# Editing a minibinder against the ATP synthase F subunit

Our target was the ATP synthase F subunit.

Target sequence: MGTVAAIGARTSVGGLALAGVEVLVAEDPDAVRRAWRDLPGTVALVILTASAAETLGAGATGLEPGLTGPLTVVMPR

Starting binder, 70 residues: SYSPKALKALKMLQKIGKDLGKPQDKYAEFVENGKEDEEDEDGLTFADYADIIVDIVDALKELAEIIKNN

Predicted complex (target, then binder):
Amino acid sequence: MGTVAAIGARTSVGGLALAGVEVLVAEDPDAVRRAWRDLPGTVALVILTASAAETLGAGATGLEPGLTGPLTVVMPR
Amino acid sequence: SYSPKALKALKMLQKIGKDLGKPQDKYAEFVENGKEDEEDEDGLTFADYADIIVDIVDALKELAEIIKNN
């Protein structure tokens, strides 16, 4: 299994580093899009804050993206 | 497309991922306030929330493995 990454504001995702998650701090929508675009191909699962998931939209979340890209999971607000 | 087994695991992945928000918020509060030794209103400490975060992420990794292998 590949690695796990997380995208979101520092206060929302910073603790995930304790579990070995590759934390990509992104404080605004453009930073979220850049982090998503630049994800290494070795990432199998991405943990998204609710705001990051809203920015990226349906193309990044749900069942279909997992077939062609990393699986996604959304943390609630 | 996902098999039925993989679809069930994906739904569980999403459900367990929702459990990550509260302990992460609590962890951030302890760090920002510098109160790692103090118990919160539920009797839990910084170390307790860190352990919860690790356990949840480990469960997410296991589910992702099932999805990828089915």

Every binding outcome here was a prediction drawn from a modelled interface, so structures and results alike were computed rather than measured.

## L20Y+E32Q

The first step, L20Y+E32Q in the binder's first helix, brought a large predicted loss. Binder Leu20 had rested against target Leu16, Ile47 and Met75, while binder Glu32 had only grazed target Arg10 and Thr11. The variant could not be placed reliably on the target. A bulky tyrosine with a polar hydroxyl may have fitted that hydrophobic patch poorly, though the paired edits left the cause uncertain. The starting design remained the parent sequence, the best so far.

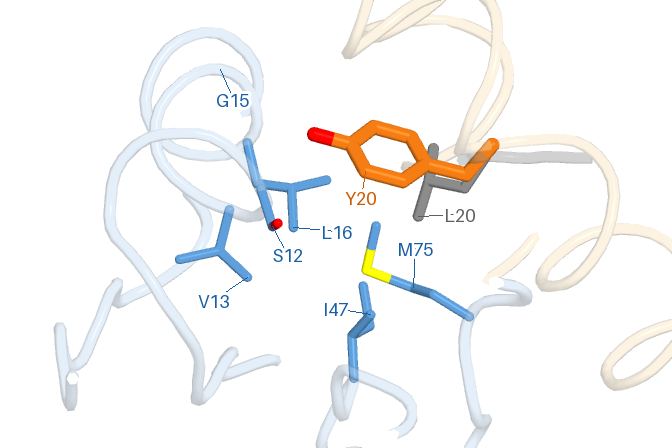
L20Y, with the old side chain in gray, the new one in orange, and target residues including Leu16, Ile47 and Met75 in blue. Throughout, dashed lines are the polar contacts of just the one model drawn; the text follows the consensus of the predictions, so the two can differ.

## A28R

Further along that helix, A28R left predicted binding about level. Alanine had touched target Thr11, and so did arginine. The long, charged side chain was apparently accommodated but found no new partner, and the edit was dropped.

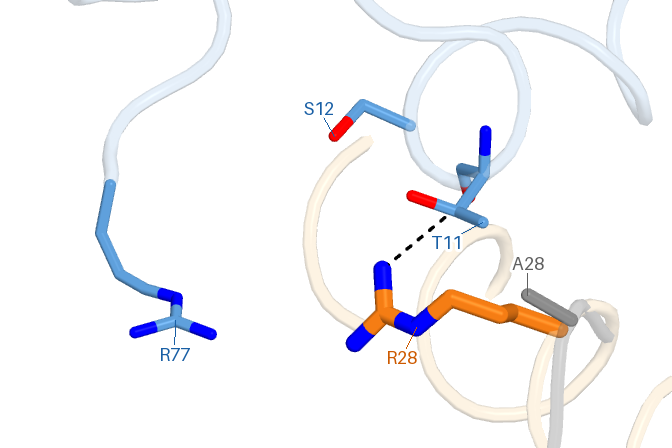
A28R beside target Thr11, Ser12 and Arg77.

## G21P+A28D

Next came G21P+A28D, both in the first helix, and a predicted loss. Binder Pro21 settled against target Met75 and Pro76, which glycine had only brushed, while binder Asp28 kept little of alanine's contact with target Thr11. Binder Gln24 lost its hydrogen bond to the target's Thr11 backbone and its contact with Met75, and binder Tyr2 left target Leu67. Either edit could have been responsible, and the parent sequence stood.

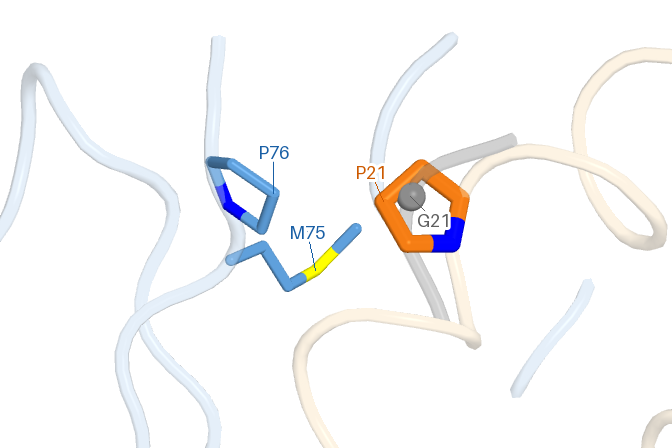
G21P with target Met75 and Pro76.

## L7A

L7A made no appreciable difference to predicted binding. Neither side chain at this first-helix position touched the target consistently. Binder Tyr2 lost both its packing and its backbone hydrogen bond with target Leu63, which suggested that those contacts were dispensable. Leu7 stayed.

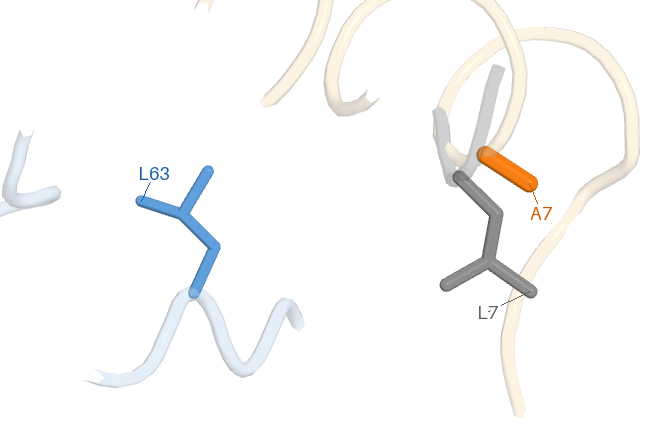
L7A and target Leu63.

## Q14M

With Q14M, the prediction held steady. From the binder's first helix, Gln14 had hydrogen-bonded to the backbone of target Thr72 and leaned on Val73. Methionine, lacking the amide, made no lasting contact. Why would losing a hydrogen bond cost so little? Perhaps because exposed polar groups can bond to water instead. The edit was not kept.

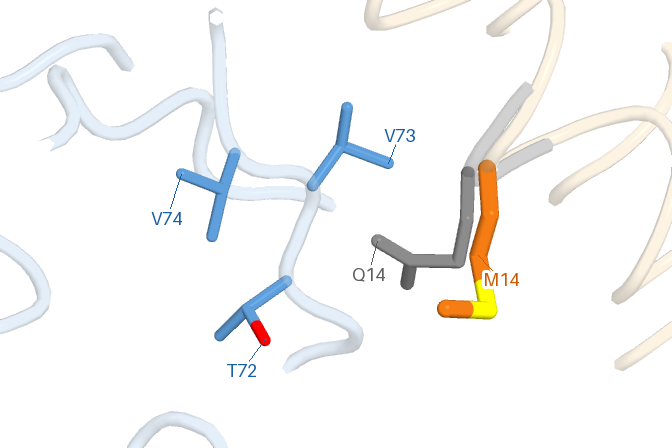
Q14M alongside target Thr72, Val73 and Val74.

## Q14N+Q24N

Shortening two first-helix amides, Q14N+Q24N, gave neither a predicted gain nor a loss. Binder Asn14 scarcely reached target Thr72 and Val73. Binder Gln24 had hydrogen-bonded to the backbone of target Thr11 and Gly15 and touched Ser12, Val13 and Met75; Asn24 lay against target Leu16 instead. Meanwhile, binder Ile53 met target Gly15, and binder Ala64 met target Leu45. The new packing may have offset the missing bonds. The parent sequence was retained.

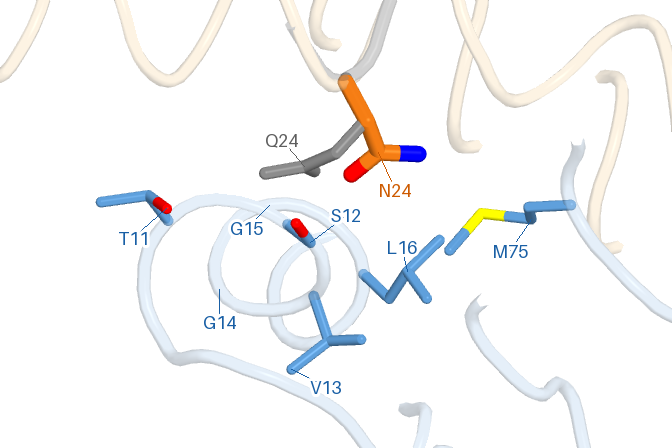
Q24N with target residues Thr11 through Leu16, and Met75.

## K18E

Reversing a first-helix charge with K18E left predicted binding essentially unchanged. Both lysine and glutamate lay against target Pro76, so the contact probably relied on the carbon stem they shared more than on charge. Lys18 remained.

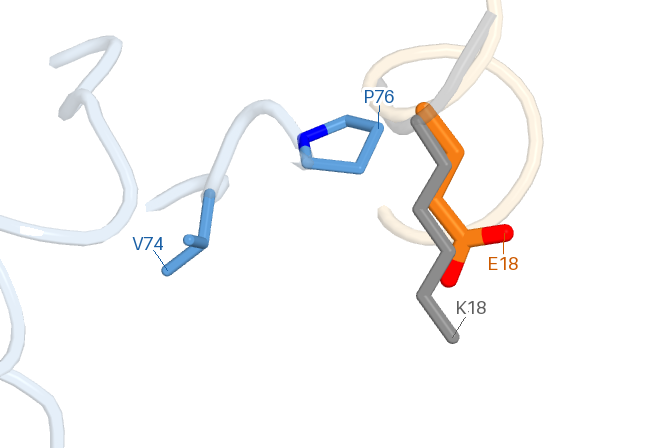
K18E near target Val74 and Pro76.

## F30K

The step to F30K was neutral in the prediction. This first-helix position had no stable target contact as either an aromatic or a charged residue. Binder Tyr2 slipped from target Leu63, and binder Gln24 from target Met75, at no evident cost. The edit was set aside.

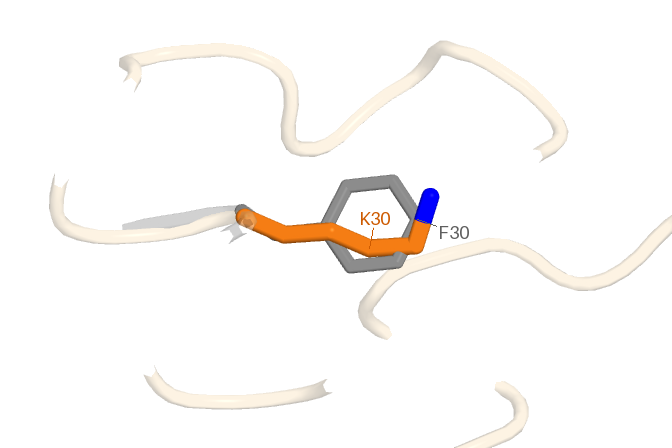
F30K, with no target residue near enough to draw.

## L20H+E32K

A large predicted loss followed L20H+E32K, and the model gave no trustworthy placement for the binder. Polar histidine was plausibly a poor substitute for leucine against target Leu16, Ile47 and Met75. Binder Lys32 also reversed a charge near target Arg10. As in the first step, both positions changed together, so Leu20 was the likelier cause only because it had been far more engaged. Neither edit was kept.

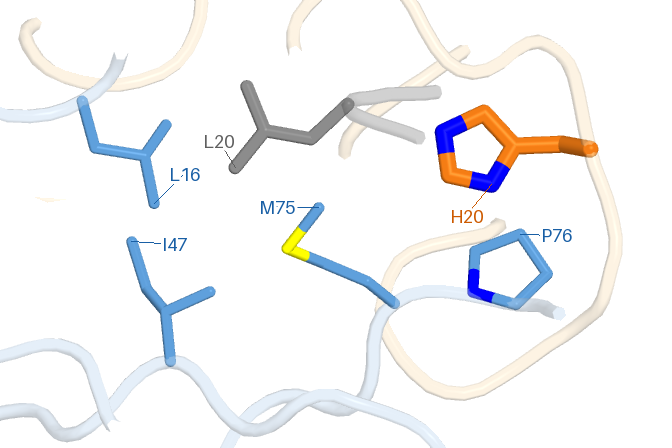
L20H, laid onto the earlier design's pose, with target Leu16, Ile47, Met75 and Pro76.

## F46L

In the binder's second helix, F46L produced a predicted gain. Neither phenylalanine nor leucine held a steady contact with the target, and binder Gln24 actually lost touch with target Met75. The contacts did not explain this result. The variant became the parent sequence.

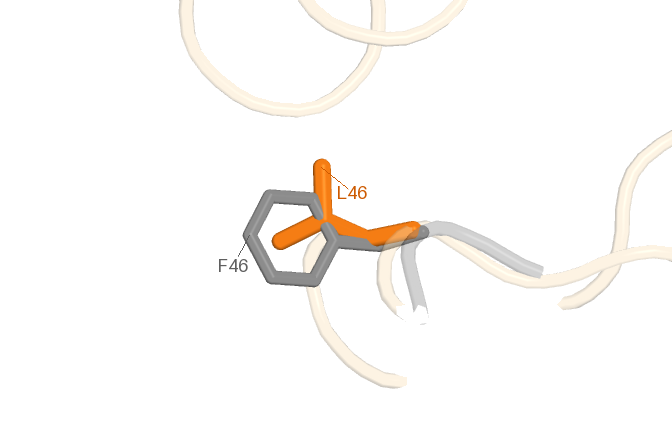
F46L, with no target residue within drawing distance.

## A64Y

A64Y, late in the second helix, came out about even in predicted binding. Alanine had hardly reached target Leu71, whereas tyrosine lay against Met1, Ala44 and Leu71, and binder Gln24 regained target Met75. But the neighbours gave something up. Binder Lys61 lost its hydrogen bond to the target's Ala19 backbone, and binder Lys68 lost its bond to the target's Gly66 backbone and its contact with Leu71. The ring seemed to trade old contacts for new, and it was not carried forward.

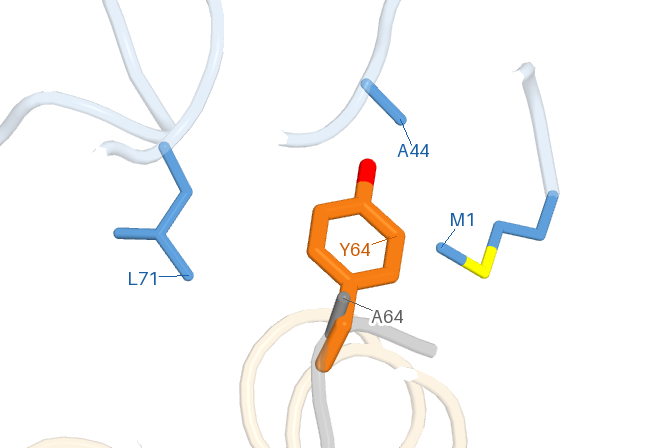
A64Y with target Met1, Ala44 and Leu71.

## Q14R+D25N

Back in the first helix, Q14R+D25N gave a predicted gain. Binder Arg14 gave up glutamine's hydrogen bond to target Thr72 and lightly brushed Thr61, Gly62, Leu63 and Val73. Binder position 25 had no steady target contact before or after, and binder Lys68 lost its hold on target Gly66 and Leu71. Those changes offered no clear explanation. Both edits made the binder's net charge more positive, which might have helped, but neither could be credited alone. Both entered the parent sequence.

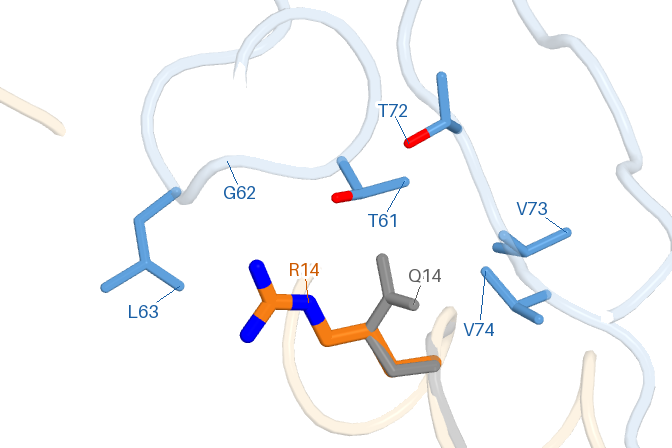
Q14R with target Thr61 through Leu63 and Thr72 through Val74.

## G21P

Tried on its own, G21P yielded a predicted gain and was kept. Glycine had just skimmed target Met75; proline pressed against both Met75 and Pro76. Binder Ile53 also picked up target Gly15, while binder Leu20 lost target Leu16. The ring probably supplied nonpolar surface where glycine had no side chain to offer. This pointed to A28D as the trouble in the earlier pair, although the parent sequence had changed since.

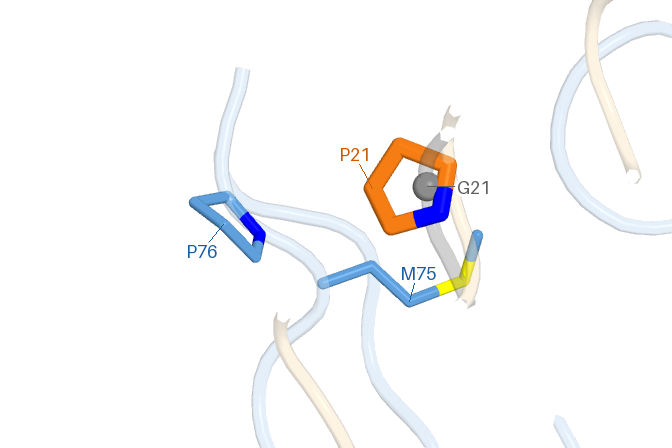
G21P next to target Met75 and Pro76.

## A28H

A28H led to a predicted loss. Histidine made fuller contact with target Thr11 than alanine did in this parent sequence, but binder Tyr2 lost target Pro65. Size alone was an unlikely reason, since arginine had been tolerated here. A rigid ring close to the backbone may have been harder to accommodate than a flexible chain. Ala28 stayed.

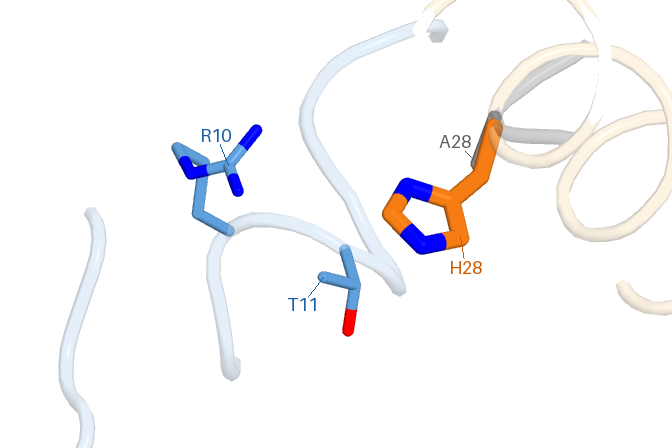
A28H beside target Arg10 and Thr11.

## K18W

For K18W, the outcome was a predicted loss. Tryptophan touched target Pro76, as lysine had, and binder Ile53 lost target Gly15. Given that glutamate had been tolerated, this position appeared to suit slender, flexible side chains better than a broad aromatic one. The edit was discarded.

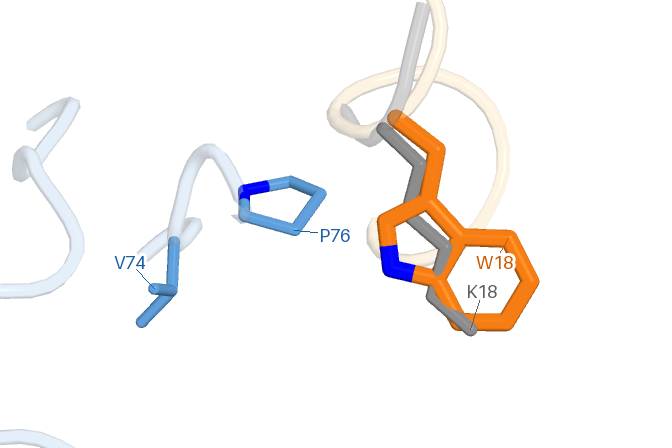
K18W with target Val74 and Pro76.

## P21A

P21A brought no real change in predicted binding. Alanine kept the contact with target Pro76 but not Met75. Binder Leu13 gained target Leu71 and binder Leu20 regained target Leu16, while binder Ile53 lost target Gly15. A small nonpolar side chain seemed sufficient, even without proline's ring. The parent sequence kept Pro21.

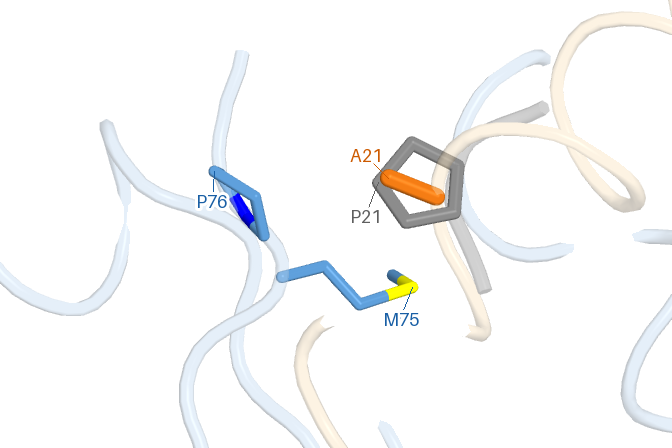
P21A near target Met75 and Pro76.

## Q14R+G21P+D25N+F46L

The best design carried Q14R+G21P+D25N+F46L. It showed a large predicted gain over the start, with a confidently modelled interface.

Final sequence: SYSPKALKALKMLRKIGKDLPKPQNKYAEFVENGKEDEEDEDGLTLADYADIIVDIVDALKELAEIIKNN

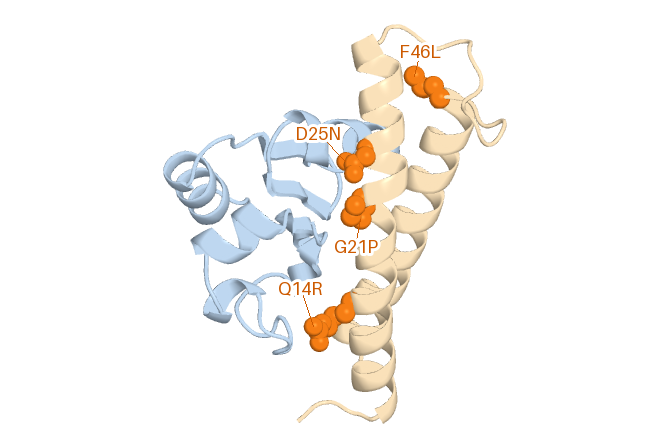
The whole final complex, with the target pale blue, the binder pale orange, and the side chains of Q14R+G21P+D25N+F46L as orange spheres.

So what did this target want? The predictions favored aliphatic side chains across both binder helices. In the first, Leu10 met target Leu63, Leu13 met target Leu45 and Val73, and Leu20 met target Ile47 and Met75. In the second, Ile53, Val54 and Val57 covered target Gly15, Leu16, Ala19 and Val21, while binder Ile67 met target Leu71. Binder Tyr27 added a ring against target Gly15 and Leu18. Most of these positions were never edited, so their support came from the modelled structure alone.

Binder Gln24 and Lys61 supplied hydrogen bonds to the target backbone, though variants lacking them could hold level. The predictions also favored proline or alanine at binder position 21, a flexible chain at 18, and alanine at 28, where arginine was tolerated. Leu46 and the pairing of Arg14 with Asn25 were favored for reasons the contacts left unclear.

The predictions argued against tryptophan at binder position 18, and against histidine and probably aspartate at 28. Above all, they disfavored replacing Leu20 with a polar aromatic ring, at least when Glu32 changed with it.